The target is an autotransporter-associated beta strand repeat-containing protein from Salmonella enterica: MVKSGDDVLTLSGANSYSGGSLISGGTLVATNVEALGTGDVTNNAVLELNTGGTFDNAISGSGQVVKSGDETLTLSGANSYTGGTLISG

Starting antibody Fv, with heavy (H:) and light (L:) chains each numbered sequentially: VH: QVQLVQSGAEVKKPGASVKVSCKAFGYTFTDFSIHWVRQAPGQGLEWVGWILTRHGITNYAQKFQGRVTMTRDTSISTAYMELSRLRSDDTAVYYCARRGYSDEEQTIWGQGTMVTVSS VL: DIQMTQSPSSVSASVGDRVTIACRASESILFLLNWYQQRPGKAPQLLIYAANTLYSGVPSRFSGSGSGTDFTLTINSLQPEDFATYYCQQDIIIPWTFGGGTKLEIK

This is the structural model for those sequences.
């Protein structure tokens, strides 16, 4: 999956695709830990995780990860992203 | 009608600051990030930075780090760019823009704001 | 940062001509390339995104091609309103970077 453009895109369902995700613009908001399937996530913009549970996908890229919402979230993937993490919930 | 409307032209002396506004109309302001791009007279396009209107997160081009501040006021759907310690090579038209790739989520540029820095 | 090299810097052409503009990225940007048209005194306007997808309302005489590092904008049957400057821009990673521009002049 490729997300480009400056819009906010919200994914709330569980997905099963394994081909990975690329975020190149705007914000992708996941409200489910399985919203990005099972593949790696390359985030060059903003990935917002507004959910609880365990997010298993490996996150890479230069973009920022934002944790929002009140639920406790565990990042358990082999993460290598460089844009930092912002907690806003 | 979806549009971005910028504040009017500014004439400044070296060492001063300028604050350009960009007001969004016809869409939910927090649904799109805003980019700032400038163009010196007769020159190409140069990215200045980006603000995520949803959270106020910013990223600036390295050459503007320490001199530029991007903010927004979600209550009036307005983004701002402030550039400090102006010098003559900051003379340019400054644009705000959002990118969208569909009829419902269009790419929109503001009309531009000419900032002239002269002694 | 990803550098975008655009050529030629200017082109003189006649109405009805076919014009081709090249853009090269310093590293792979996949297909994430935009083309903009800028008329004198106006803001840039999006022509093509994702290397080859025509933006809504753009005439079909415009087309884009390429992937990876090498990209091309083609204007078939040049019209008087196409007299403008054209920029490529990589869409894969912040900071955005633009090509240096190609000024298209009517002979």

Every outcome here comes from a prediction of the interface, and the structures too are computed rather than measured.

## Variant 1

Asparagine goes in place of H:Tyr101, which rests against target Ser4 and Gly5, and valine in place of L:Leu32, which grazes target Val2, Ser4, Leu22 and Ser24. The pair is predicted to weaken binding greatly. No reliable pose emerges, but the smaller side chains may leave the surface around target Ser4 poorly covered.

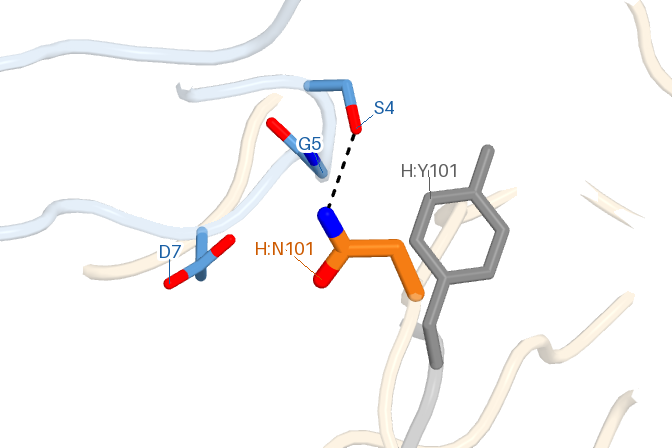
Asparagine (orange) in place of H:Tyr101 (gray), with target Ser4, Gly5 and Asp7 (blue). Dashes in these pictures mark polar contacts in a single prediction; only those that persist from model to model count as bonds in the text.

## Variant 2

This variant has aspartate in place of H:Glu105, which lies against the similarly charged target Asp7. It scores about level with the start and is not kept. The shorter side chain loses the packing and probably leaves the repulsion unresolved.

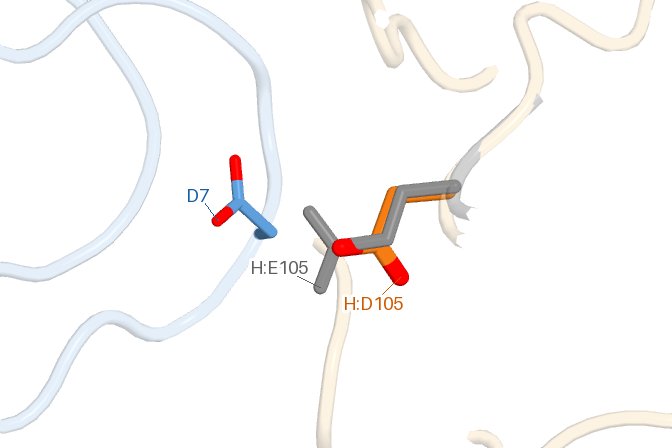
Aspartate in place of H:Glu105, with target Asp7.

## Variant 3

Arginine goes in place of H:Thr30, which skims target Val8, and isoleucine in place of L:Leu32, at the fringe of target Val2, Ser4, Leu22 and Ser24. The variant scores far below the start. It has no dependable pose, and such faint original contacts do not explain the loss.

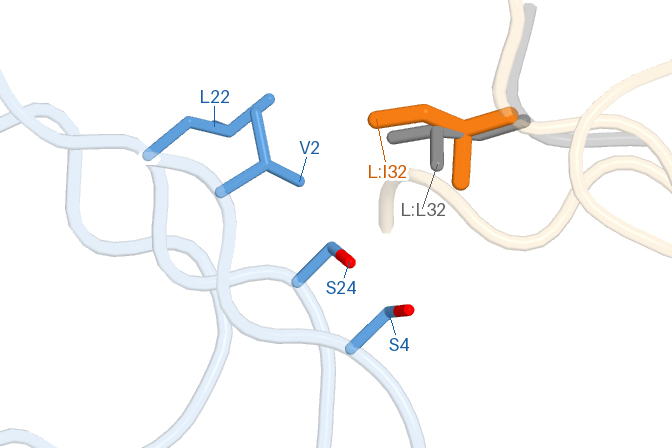
Isoleucine in place of L:Leu32, with target Val2, Ser4, Leu22 and Ser24.

## Variant 4

Tyrosine goes in place of H:His55, which hydrogen-bonds to target Glu48 and touches target Val66. Phenylalanine goes in place of H:Arg99, which holds target Asp6 through packing, backbone hydrogen bonds and a salt bridge. Predicted binding is essentially unchanged, so neither mutation is kept.

The tyrosine preserves the histidine's contacts and reaches target Leu86 and Ser88, while the phenylalanine preserves the packing and backbone bonds. The salt bridge disappears, as do bonds from the H:Ser33 side chain to target Asp6 and from L:Asp91 to target Ser24. Either these matter little or the added packing offsets them.

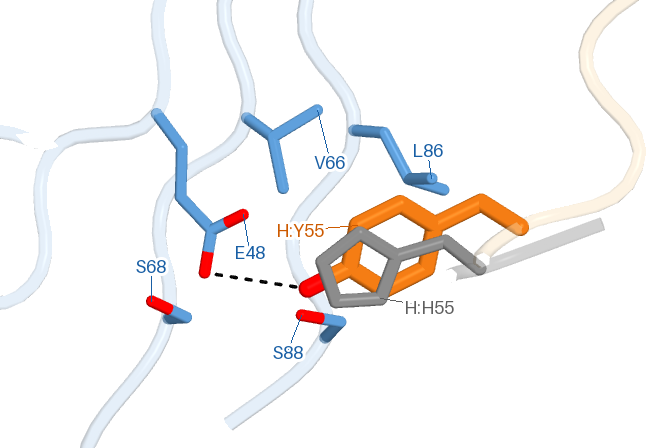
Tyrosine in place of H:His55, with target Glu48, Val66, Ser68, Leu86 and Ser88.

## Variant 5

The mutations are glycine in place of H:Arg99, a partner of target Asp6, and tryptophan in place of H:Tyr101, which covers target Ser4 and Gly5. Together they are predicted to destabilize the complex severely, leaving no trustworthy pose. Glycine may loosen CDR-H3, or tryptophan may be too bulky.

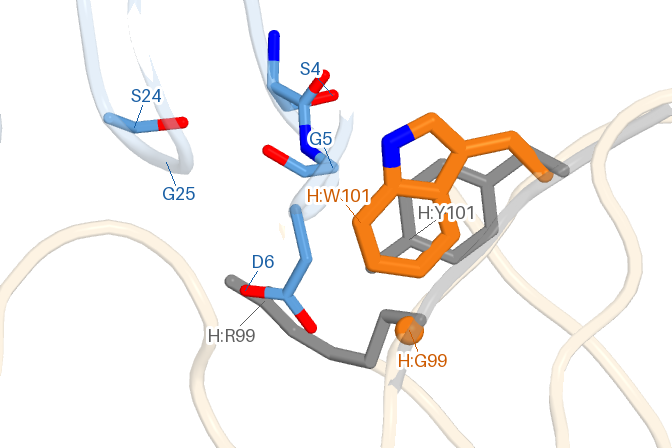
Glycine in place of H:Arg99 and tryptophan in place of H:Tyr101, with target Ser4, Gly5, Asp6, Ser24 and Gly25.

## Variant 6

Serine stands in place of L:Leu32, which brushes the patch around target Val2 and Leu22, and histidine in place of L:Trp96, which just reaches target Asp6. This is a much poorer predicted binder than the start. Its pose is uncertain, though lost hydrophobic bulk at either position could be responsible.

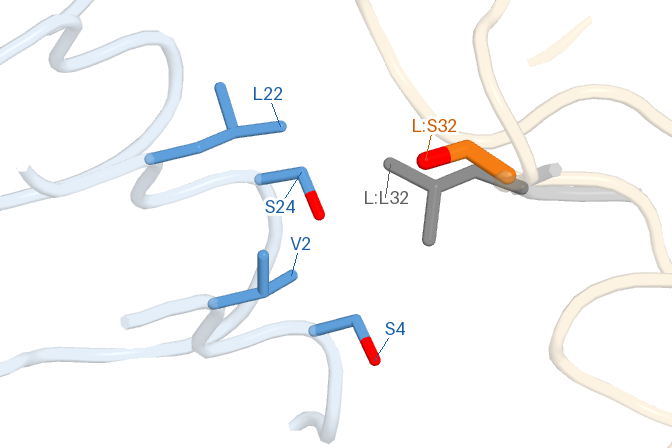
Serine in place of L:Leu32, with target Val2, Ser4, Leu22 and Ser24.

## Variant 7

Phenylalanine goes in place of H:His35, a hydrogen-bond partner of target Asp6, and glycine in place of L:Leu30, which grazes target Leu22. The variant comes out far behind in the prediction, without a reliable pose. Phenylalanine cannot supply that hydrogen bond, and glycine may also unsettle CDR-L1.

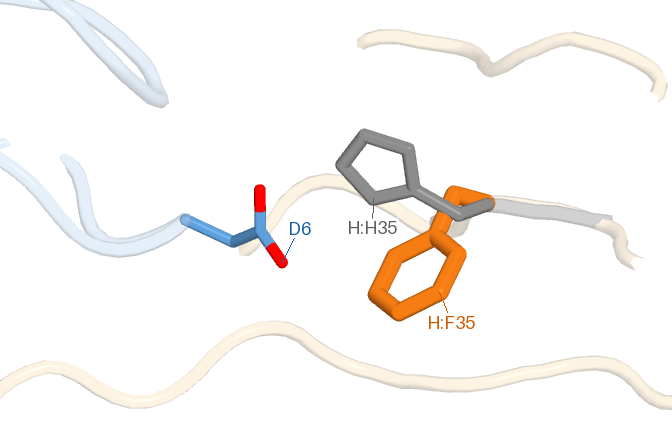
Phenylalanine in place of H:His35, overlaid on the earlier design's pose, with target Asp6.

## Variant 8

Asparagine goes in place of L:Leu32, lightly touching the patch around target Val2 and Leu22, and histidine in place of L:Ile94, which skims target Asn44. Predicted binding weakens sharply, and the antibody cannot be placed with confidence. Every variant altering L:Leu32 has fared badly, suggesting that leucine's shape matters, but each carries a second mutation.

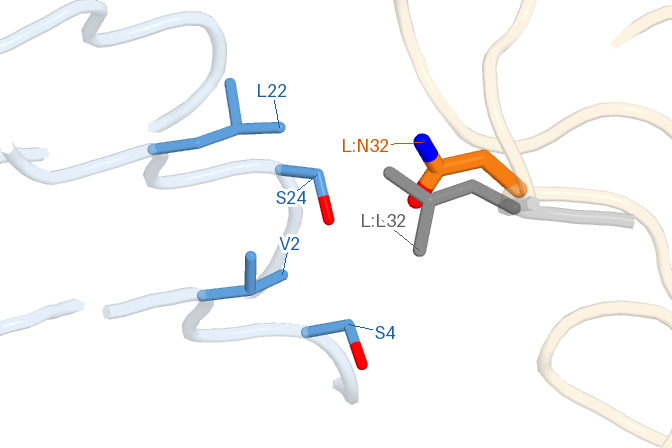
Asparagine in place of L:Leu32, overlaid on the earlier design's pose, with target Val2, Ser4, Leu22 and Ser24.

## Variant 9

The sole mutation is proline in place of H:Asp31, whose backbone hydrogen-bonds to that of target Val8. It scores below the start. No dependable pose results, but proline's rigid ring may bend CDR-H1 away from that pairing.

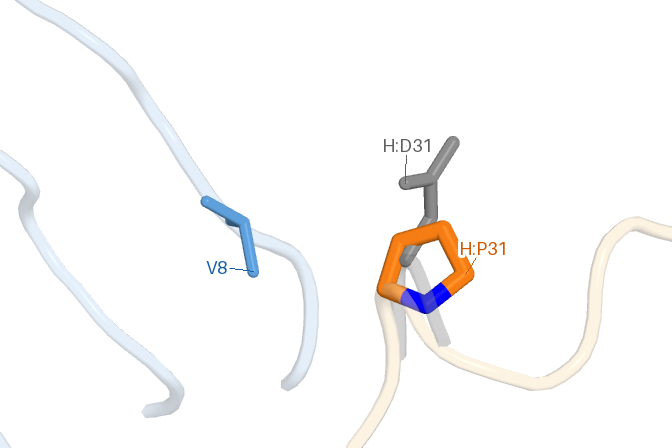
Proline in place of H:Asp31, with target Val8.

## Variant 10

Lysine goes in place of H:Ser33, which bonds to target Asp6 through backbone and side chain, and asparagine in place of H:Arg98, in marginal contact with the same aspartate. The pair is predicted to destabilize the complex greatly. The pose is unresolved; lysine may be too long for this spot despite its complementary charge, or the arginine may support CDR-H3.

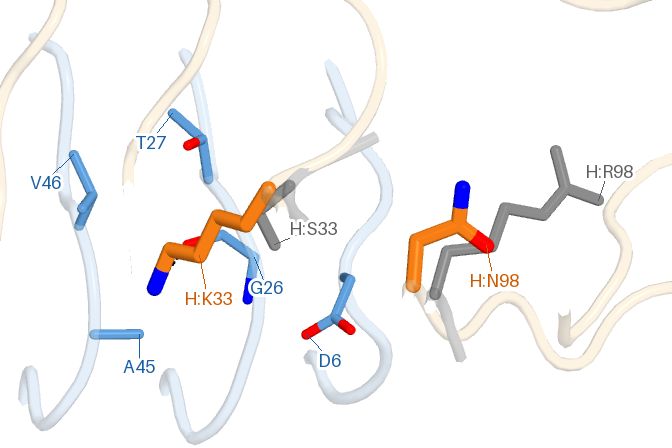
Lysine in place of H:Ser33 and asparagine in place of H:Arg98, with target Asp6, Gly26, Thr27, Ala45 and Val46.

## Variant 11

Methionine goes in place of H:Arg54, salt-bridged to target Glu48, and histidine in place of H:Glu105, beside target Asp7. The result is a far poorer predicted binder, with no credible pose. Losing the salt bridge is a plausible cause, although histidine may also fit badly.

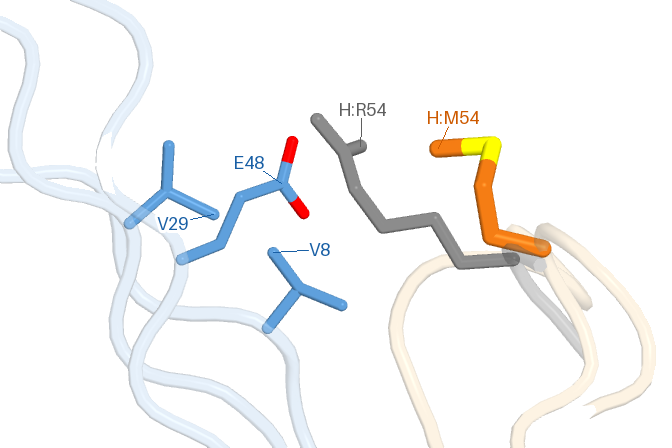
Methionine in place of H:Arg54, overlaid on the earlier design's pose, with target Val8, Val29 and Glu48.

## Variant 12

Asparagine goes in place of both H:Leu52, which leans on target Val46, and H:Glu105, the acidic neighbour of target Asp7. The variant scores far above the start and becomes the best design so far.

H:Asn52 still meets target Val46 and adds a hydrogen bond to target Thr27, while H:Asn105 lies against target Asp7 without a like charge. H:Arg54 gains contact with target Val8 and Thr27, and H:Ser33 trades its side-chain bond to target Asp6 for packing. The new bond and the relieved repulsion may both help, but their shares cannot be separated.

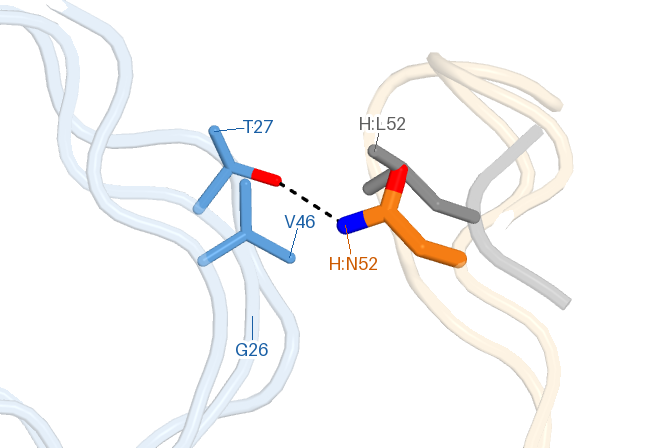
Asparagine in place of H:Leu52, with target Gly26, Thr27 and Val46.

## Variant 13

Lysine goes in place of H:Arg99, salt-bridged to target Asp6, and leucine in place of H:Tyr101, over target Ser4 and Gly5. The prediction is about even with variant 12, which stays the best design so far. Lysine loses the salt bridge, retains the backbone bonds and adds a hydrogen bond to the backbone of target Ser4. That may compensate for the lost bridge and leucine's fainter contact.

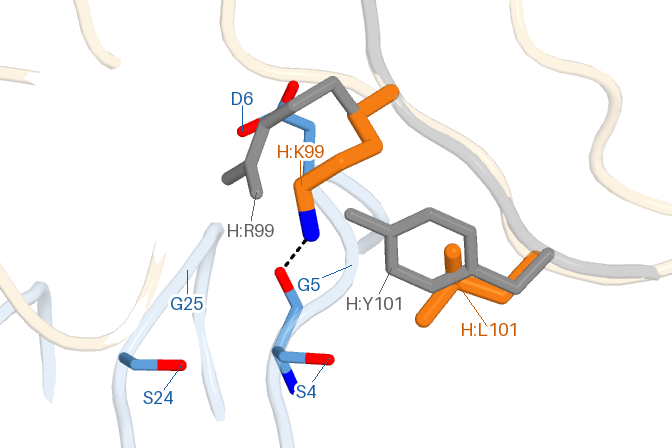
Lysine in place of H:Arg99 and leucine in place of H:Tyr101, with target Ser4, Gly5, Asp6, Ser24 and Gly25.

## Variant 14

Phenylalanine goes in place of L:Ile94 and tyrosine in place of L:Trp96, which only brush target Asn44 and Asp6, respectively. The pair is predicted to strengthen binding over variant 12 and is carried forward. L:Phe94 takes over contact with target Ala45 from H:Trp50, and L:Tyr96 hydrogen-bonds to the backbone of target Ser24. Either could seat CDR-L3 more firmly.

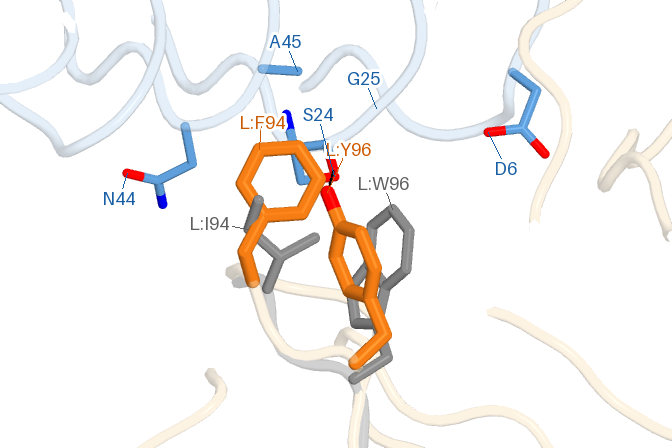
Tyrosine in place of L:Trp96 and phenylalanine in place of L:Ile94, with target Asp6, Ser24, Gly25, Asn44 and Ala45.

## Variant 15

Asparagine goes in place of H:His35, which hydrogen-bonds to target Asp6. It comes out ahead of variant 14 in the prediction and is kept. The bond persists, and H:Trp50 now also bonds to target Asp6, perhaps because the smaller amide leaves more room around the carboxylate.

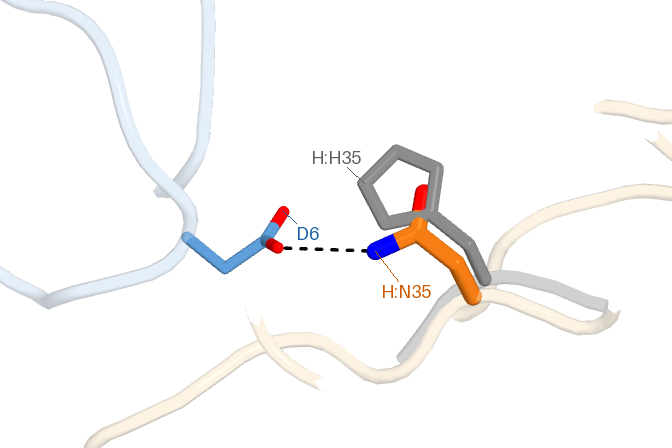
Asparagine in place of H:His35, with target Asp6.

## What the predictions favor

The best design overall is variant 15, a far better predicted binder than the start, carrying H:Asn35, H:Asn52, H:Asn105, L:Phe94 and L:Tyr96: VH: QVQLVQSGAEVKKPGASVKVSCKAFGYTFTDFSINWVRQAPGQGLEWVGWINTRHGITNYAQKFQGRVTMTRDTSISTAYMELSRLRSDDTAVYYCARRGYSDENQTIWGQGTMVTVSS VL: DIQMTQSPSSVSASVGDRVTIACRASESILFLLNWYQQRPGKAPQLLIYAANTLYSGVPSRFSGSGSGTDFTLTINSLQPEDFATYYCQQDIIFPYTFGGGTKLEIK

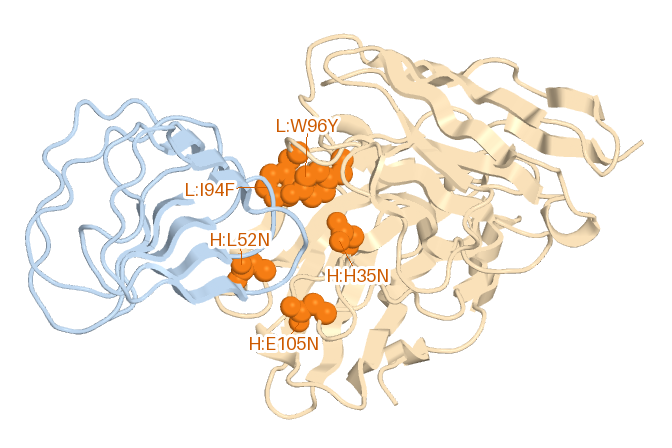
The final complex, with the target pale blue, the binder pale orange and side chains that differ from the start as orange spheres.

The modelled interface centres on target Asp6, held by the backbones of H:Ser33 and H:Arg99 and by hydrogen bonds from H:Asn35 and H:Trp50. The predictions favor a compact amide at H:35, the only gain traced to a single mutation. Paired mutations support a small polar residue at H:52 for target Thr27, a neutral amide at H:105 beside target Asp7, an aromatic ring at L:94 against target Ala45, and tyrosine at L:96 for the backbone of target Ser24.

They also favor retaining arginine at H:54 opposite target Glu48, leucine at L:32 and a small residue at H:33, although none is tested alone. H:55, H:99 and H:101 tolerate some substitutions in combination, even without the salt bridge to target Asp6. The predictions argue against proline at H:31 and, less directly, against an acid at H:105, phenylalanine at H:35, and glycine at H:99 together with tryptophan at H:101.